# Reading a nanobody's interface with HrcA

The surface that the binder comes to cover is mostly helical, with a short loop running through it, and it mixes charged side chains with hydrophobic ones. It belongs to the heat-inducible transcription repressor HrcA from Lactobacillaceae, and the sequence here may be just one domain.

Target: MLTDRQSLILATIVKDYAKNGKAVGSKTLLQDLDLGVSSATIRNEMAVLEDRGLLQKSIHLLEECLRKADIAITLIG

Starting nanobody (VHH): EVQLVESGGGLVQPGGSLRLSCAASGFTISDYFMAWFRQAPGKEREGVSGIDIEIGVTYYADSVKGRFTISSDNAKNTVYLQMNSLRPEDTAVYYCARYDDYGYGGLRIIDDIYWGKGTLVTVSS

Predicted starting complex, target first:
Amino acid sequence: MLTDRQSLILATIVKDYAKNGKAVGSKTLLQDLDLGVSSATIRNEMAVLEDRGLLQKSIHLLEECLRKADIAITLIG
Amino acid sequence: EVQLVESGGGLVQPGGSLRLSCAASGFTISDYFMAWFRQAPGKEREGVSGIDIEIGVTYYADSVKGRFTISSDNAKNTVYLQMNSLRPEDTAVYYCARYDDYGYGGLRIIDDIYWGKGTLVTVSS
């Protein structure tokens, strides 16, 4: 079960990856999110998400969704 | 003026061990996420291990877990990679890396990585 902070961090990383194609760092996350914590705290939460494989799985699922959407657009057009 | 100098590479038999060193200058390693990457001939550069010295967290690629150990000596401003039970698949140029904005998972390539020059590790029977 993810904490609210872990869920917000995960969602933000996934959204930024979808938008920019790059992994976001803890300093950037801290500036984008008003969490009232240090970048070190963000990195600890990221370590938990990484240990659970959630970051990798979420990015993979996003890439699959984008690839399938691109295929659908090509078939319609 | 930022420099990362890797050393300790060489030729080793399968099952053998090597210890790589990354001597850093121009910055303090405890302020950064430090990592080891490797690149085998004809392959993309891949993350091997990383260390967030400030929070005491280490990361390992699945392929090296239990065999490799990352560590640091802050007084010497040096990061180490102890490589045990080496396999031919571990043959690569190994690069020390410093992340400027700590990436998620610590082992993904991002634009703001400072790279060392690399040290060659060859595992051959």
């Amino acid at each position: 079960m993810l904490t609210d902070r872990q869920s917000l961090i995960l969602a933000t990383i996934v959204k930024d990856y979808a938008k920019n194609g790059k992994a976001v760092g803890s300093k950037t996350l801290l500036q984008d999110l008003d969490l009232g914590v240090s970048s070190a705290t963000i990195r600890n939460e990221m370590a938990v998400l990484e240990d659970r494989g959630l970051l990798q799985k979420s990015i993979h699922l996003l890439e699959e969704c984008l690839r399938k959407a691109d295929i659908a657009i090509t078939l319609i057009g | 003026e930022v420099q990362l100098v890797e050393s300790g590479g060489g030729l080793v038999q399968p099952g053998g061990s090597l210890r790589l060193s990354c001597a850093a200058s121009g910055f303090t390693i405890s302020d950064y996420f430090m990592a080891w990457f490797r690149q085998a001939p004809g392959k993309e550069r891949e993350g091997v291990s990383g260390i967030d010295i400030e929070i005491g967290v280490t990361y390992y690629a699945d392929s090296v877990k239990g065999r490799f150990t990352i560590s640091s000596d802050n007084a010497k401003n040096t990061v180490y990679l102890q490589m045990n039970s080496l396999r031919p698949e571990d043959t690569a140029v190994y690069y020390c890396a410093r992340y400027d904005d700590y990436g998620y998972g610590g082992l993904r390539i991002i634009d703001d990585i400072y790279w060392g020059k690399g040290t060659l590790v060859t595992v051959s029977s």

Every structure, and every verdict on whether binding rises, falls or holds, comes from computation rather than measurement. Residues are numbered sequentially along each chain, not by an antibody scheme. Each round makes replacements in the running best, initially the starting nanobody, which has no reliable pose on the target.

## Round 1

The binder receives E54->T and I55->F in CDR2 and Y102->W in CDR3. None of the old residues has known contacts. The trio is flagged as probably looser than the running best in the prediction. Removing a charge and enlarging two side chains leaves the placement uncertain, so contacts cannot explain the loss.

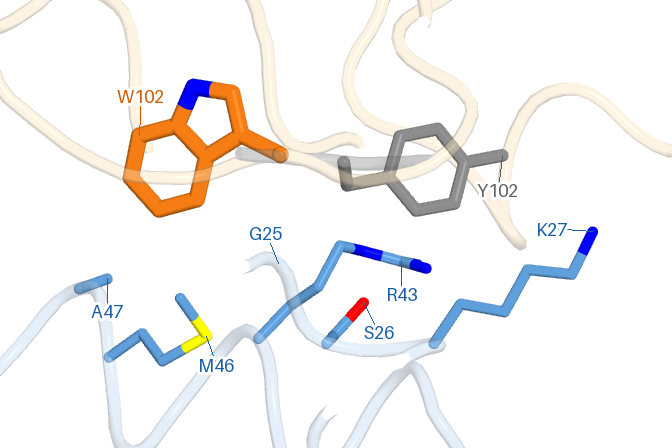
Y102->W near target S26, R43 and M46, with the old side chain gray, the new one orange and target residues blue. The close-ups each come from a single predicted structure, whose polar contacts are dashed; a bond that most other predictions lack is treated as absent in the text.

## Round 2

Y102->L and R108->S replace an aromatic ring and a positive charge in CDR3, neither with an established partner. The model suggests that they leave affinity lower than before. Again no dependable pose emerges, and neither replacement can be singled out.

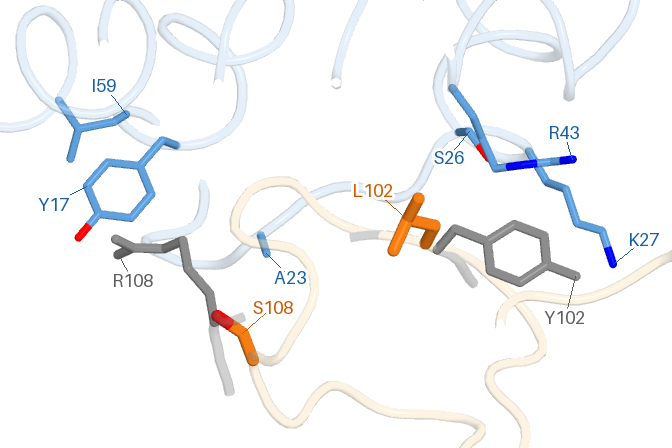
Y102->L and R108->S near target Y17, A23, S26 and R43.

## Round 3

G103->Y puts a large ring on a CDR3 glycine whose surroundings are unknown. Carrying it, the binder is predicted to bind about as strongly as the running best. Bulk here does not settle the pose, and the starting sequence stays.

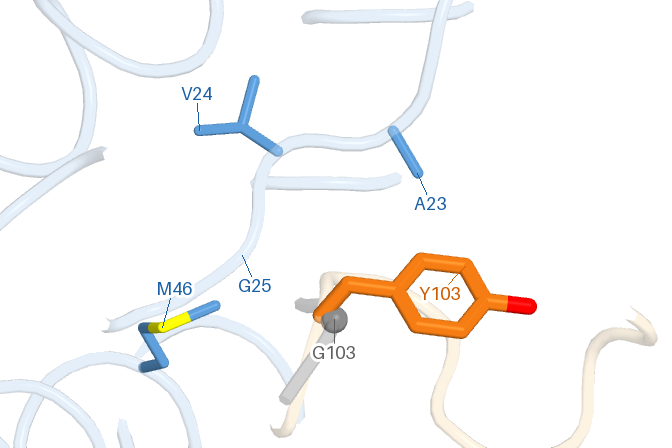
G103->Y near target A23, V24, G25 and M46.

## Round 4

D111->R reverses a charge late in CDR3, where no contact can yet be assigned. The computed flag is a possible affinity loss. The variant also lacks a trustworthy pose, so the cause remains open.

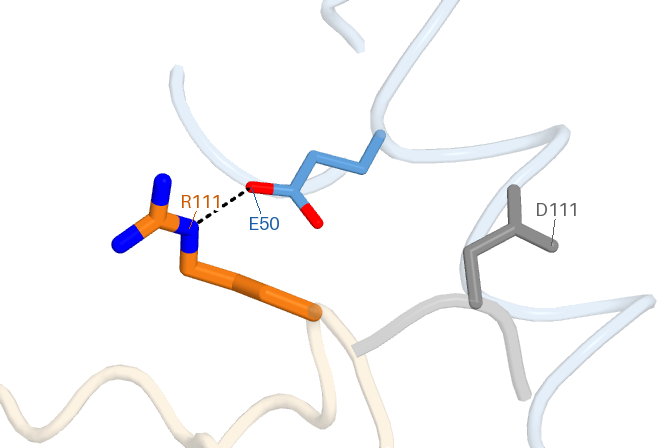
D111->R near target E50, with the old binder laid onto the new pose.

## Round 5

V57->R in CDR2 joins D101->Q and G103->V in CDR3, all at positions without known partners. They yield a binder expected to grip the target more firmly, and it becomes the running best.

A credible pose now appears. Binder R57 lies against target A47 and forms salt bridges with E50 and D51. Binder Q101 rests on target G25 and K27, hydrogen-bonding to the backbone of S26, K27 and T28 and to the T28 side chain. Binder V103 meets target A23. Charge pairing, backbone recognition and hydrophobic packing could each contribute.

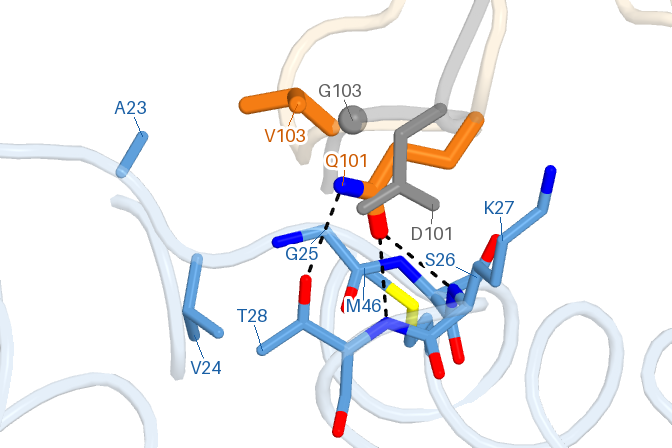
D101->Q and G103->V beside the target stretch from A23 to T28.

## Round 6

The replacements are I55->N, R57->Y and Q101->T. Binder I55 sits against target A40, R43 and N44, R57 pairs with the target's acids, and Q101 bonds to its backbone. For this binder, the combination is predicted to hinder binding severely.

The pose is no longer reliable. Giving up a hydrophobic contact, a positive charge and glutamine's reach together probably removes too much support.

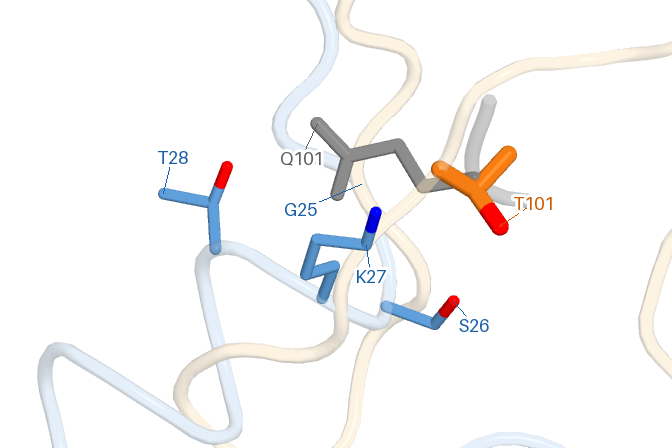
Q101->T near target G25 to T28, with the variant laid onto the earlier design's pose.

## Round 7

E54->V replaces a CDR2 glutamate that touches target A40 and forms a salt bridge with R43. The prediction flags it as probably looser than the running best.

Valine only grazes those residues. Because this replacement comes alone, it is good evidence for glutamate here, most likely because a short, neutral side chain cannot pair with arginine.

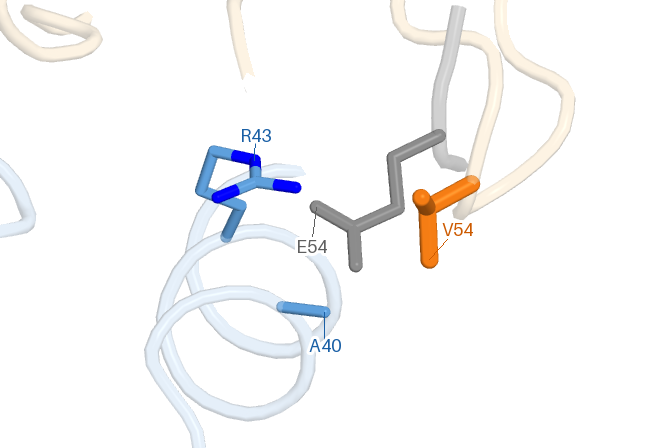
E54->V beside target A40 and R43.

## Round 8

D52->P and Y104->G alter both loops. Binder D52 forms a salt bridge with target R43, while Y104 lies against target A23, E50, L55 and I59. The model suggests that affinity ends up far lower than before.

The binder loses its defined placement. Proline removes a charge and constrains the backbone, and glycine takes away the entire ring. Either could be responsible.

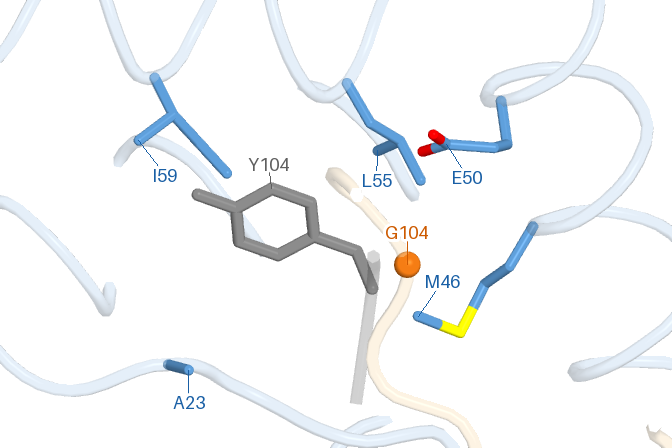
Y104->G near target A23, E50, L55 and I59.

## Round 9

CDR3 receives Q101->D, Y104->W and I110->G. Binder Q101 bonds to the target's S26 to T28 stretch, Y104 covers the patch around target L55, and I110 has no lasting target contact. Carrying these, the binder forms a weaker predicted interaction than the running best.

D101 keeps glutamine's contacts, and W104 touches target A23, L55, Q56 and I59. Binder Y102 loses its packing on target E50 and a backbone hydrogen bond to S26. Glycine at 110 may also loosen the loop, a cost that interface contacts would not show directly.

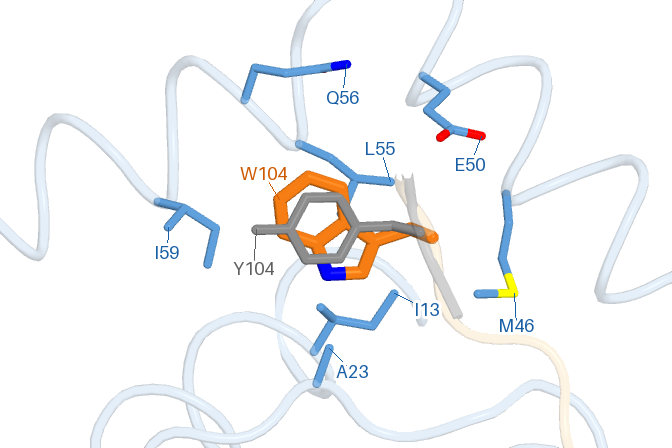
Y104->W near target A23, L55, Q56 and I59.

## Round 10

Q101->D and Y104->W return, replacing the same contact residues, now with Y99->E at a CDR3 position that makes no consistent target contact. The computed flag is a possible affinity gain, and all three are carried forward.

Binder W104 lies against target E50, L55, Q56 and I59. D101 bonds to target S26 and the backbone of S26 and K27, but no longer to T28. E99 stays off the target, and Y102 again loses a bond to S26. The difference from round 9 must involve keeping I110, adding E99, or both.

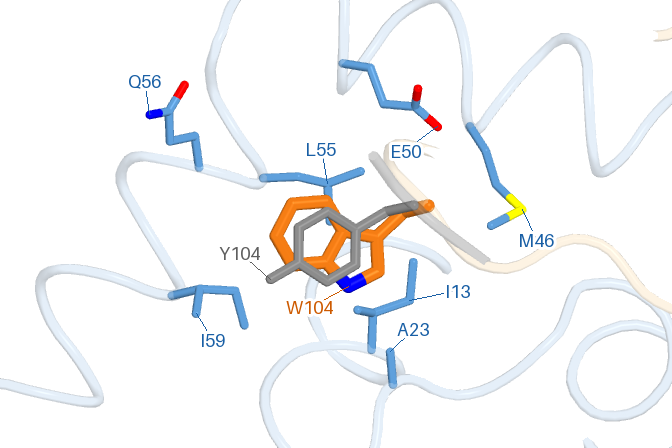
Y104->W near target E50, L55, Q56 and I59.

## Round 11

D101->Q comes with G105->P. Binder D101 bonds to target S26 and K27, and the G105 backbone bonds to target E50. The pair yields a binder predicted to grip more firmly, and it takes over as the running best.

Q101 reaches the target's T28 backbone again, while P105 merely brushes E50. Binder Y102 regains its bond to S26 but stops packing on E50, and binder D100 trades a backbone hydrogen bond to target K27 for a salt bridge. Proline may stiffen CDR3 in a useful shape, though its effect cannot be separated from glutamine's.

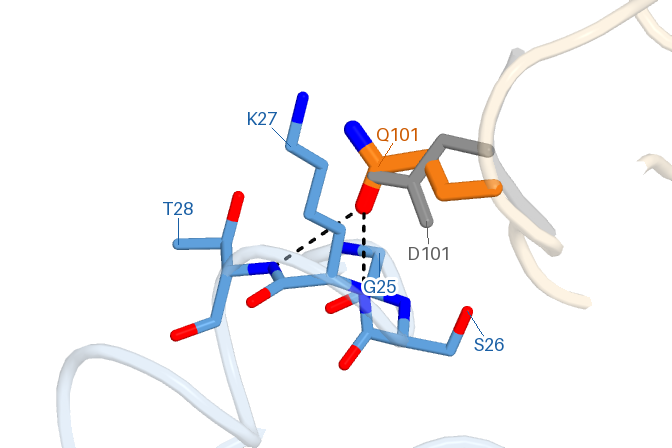
D101->Q beside target G25, S26, K27 and T28.

## Round 12

The replacements are Y102->F, V103->I and I110->N. Binder Y102 bonds to target S26 and E50 and lies against R43 and M46. V103 touches target A23 and G25, and I110 has no regular partner. For this binder, the set is predicted to be roughly binding-neutral, and the running best stays.

F102 keeps S26 and M46 but loses R43 and, lacking a hydroxyl, the E50 bond. I103 packs as valine does, and N110 remains off the target. The D100 salt bridge goes, but new hydrogen bonds from binder Q101 to T28 and W104 to E50 may compensate.

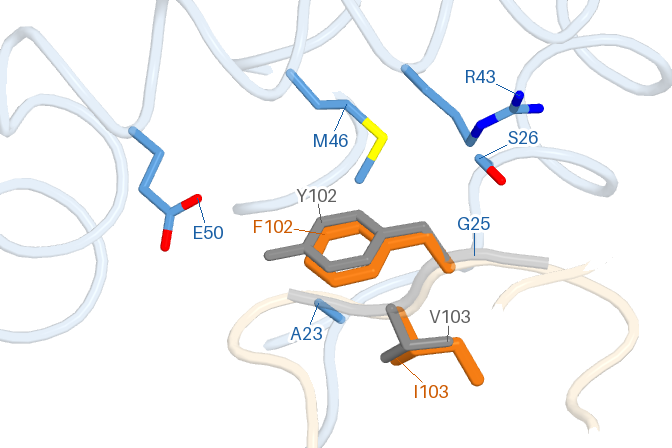
Y102->F and V103->I near target A23, G25, S26, M46 and E50.

## Round 13

D52->N and E54->D change the binder's acids that pair with target R43, and Q101->R replaces the glutamine on the S26 to T28 backbone. The prediction flags them as probably much looser than the running best.

No convincing pose remains. Neutralizing one acid and shortening the other plausibly weakens the hold on R43, while arginine brings a positive charge near target K27. Conservative-looking replacements may be costly where charge and reach matter.

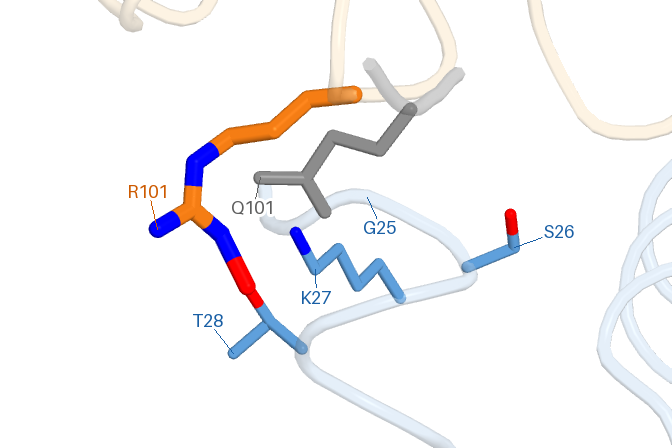
Q101->R near target G25, S26, K27 and T28.

## Round 14

D52->F alone replaces an aspartate that lies against target R43 and forms a salt bridge with it. The model suggests that it leaves affinity far lower than before.

The pose becomes uncertain, and this time position 52 is isolated. Aromatic rings can stack with arginine, but this site apparently needs a small, negatively charged side chain.

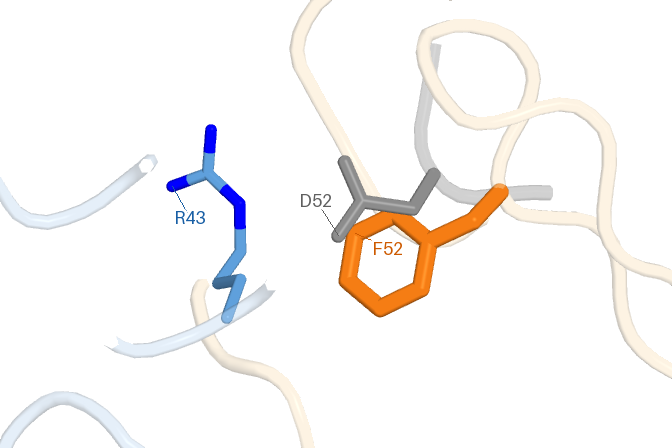
D52->F near target R43.

## Round 15

D52->E and D100->E lengthen the binder's acids paired with target R43 and K27, respectively. V103->G removes the side chain touching target A23 and G25. Carrying these, the binder is expected to interact far more weakly than the running best.

It cannot be placed with confidence, although the charges are preserved. Misplaced carboxylates or lost valine packing could explain this.

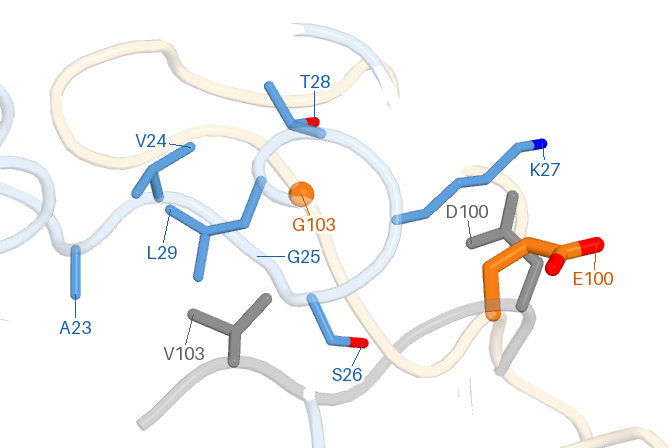
V103->G and D100->E near target A23, G25 and K27, with the variant laid onto the earlier design's pose.

## Round 16

CDR3 receives Q101->D, G106->Q and I109->E. Binder Q101 bonds to the target backbone from S26 to T28, while G106 and I109 make no persistent target contact. The computed flag is a possible large affinity loss.

D101 gives up T28 and E109 finds no partner, yet Q106 bonds to target E50, W104 gains I13 and V24, and P105 gains Y17. These contacts do not explain the drop. Since D101 is tolerated in round 10, the other replacements may be disturbing the loop.

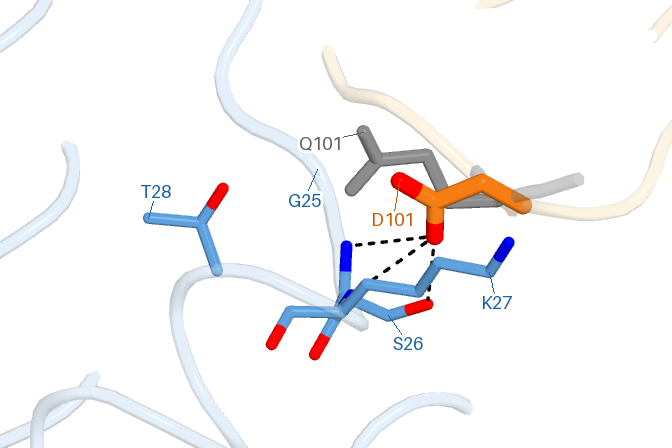
Q101->D beside target G25, S26, K27 and T28.

## Round 17

W104->Y and P105->A change neighbors in CDR3. The tryptophan covers target E50, L55, Q56 and I59, and the proline only skims E50. They yield a binder predicted to grip much less firmly.

Y104 touches target I13, A23, E50 and L55 but misses Q56 and I59. A105 still hardly meets E50, and binder D100 loses its salt bridge. A smaller ring on a more flexible loop probably fills the patch less well.

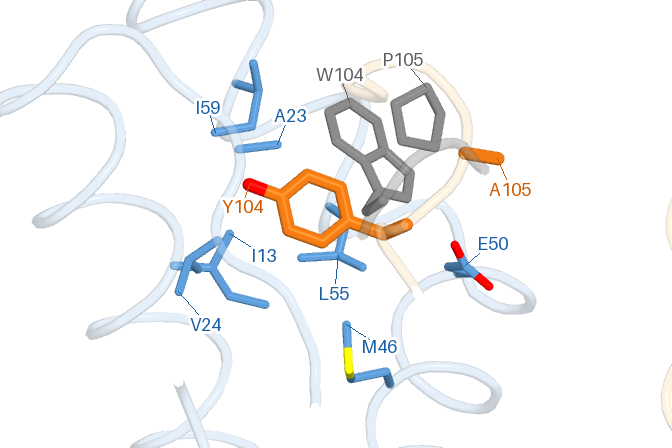
W104->Y and P105->A near target I13, A23, E50, L55 and I59.

## Round 18

E99->Y restores the starting residue where glutamate has no stable target contact. For this binder, it is predicted to help binding, and it is kept.

Y99 stays off the target too, but binder Q101 gains a bond to T28, Y102 packs against E50, and V103 reaches V24. Salt bridges from binder R57 to E50 and D100 to K27 disappear, as does E54's packing on A40. Tyrosine probably acts indirectly by supporting CDR3. In hindsight, round 10 may owe its gain more to W104 than to E99.

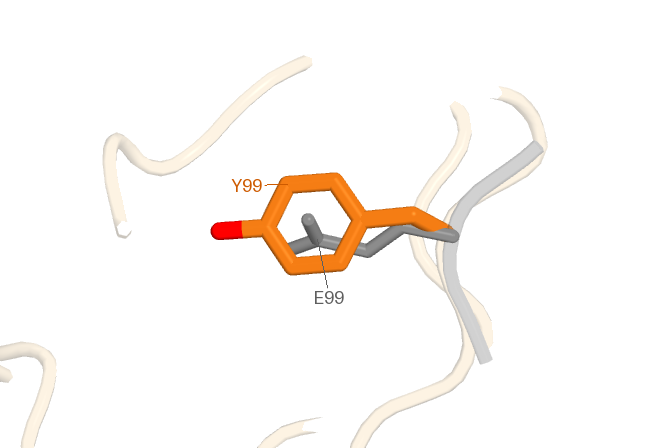
E99->Y, with no target residue close enough to be drawn.

## What this target wants

The round 18 design is the best overall, with a confident pose and far stronger predicted binding than the start. It retains V57->R, D101->Q, G103->V, Y104->W and G105->P.

Final nanobody: EVQLVESGGGLVQPGGSLRLSCAASGFTISDYFMAWFRQAPGKEREGVSGIDIEIGRTYYADSVKGRFTISSDNAKNTVYLQMNSLRPEDTAVYYCARYDQYVWPGLRIIDDIYWGKGTLVTVSS

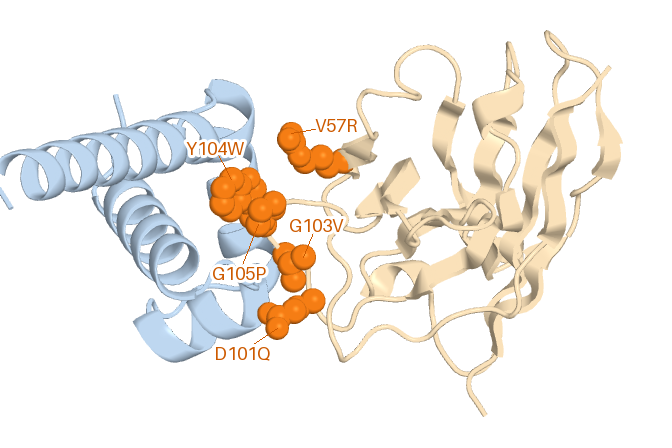
The whole final complex, with the target pale blue, the binder pale orange and side chains that differ from the start as orange spheres.

In CDR2, the predictions favor complementary charges. Binder D52 and E54 pair with target R43, and each is supported by a single replacement. Hydrophobic I55 covers target A40, R43 and N44, and R57 pairs with target D51, though neither is tested alone.

In CDR3, they favor glutamine at 101 for the target's S26 to T28 backbone, an aromatic ring at 102 against target M46, and a branched hydrophobic residue at 103 against the target's A23 to G25 loop. Tryptophan at 104 covers target I13, Y17, E50, L55, Q56 and I59. Beside it, P105 meets target Y17 and A23, and binder R108 bonds to target Y17 and the G21 backbone. These preferences rest mostly on combined replacements and modelled contacts. Away from the interface, tyrosine is preferred to glutamate at 99.

The predictions argue against disturbing the acids facing R43 and against combinations that shrink positions 103 or 104. They also counsel caution with CDR3 residues that never touch the target, since these may shape the loop that does.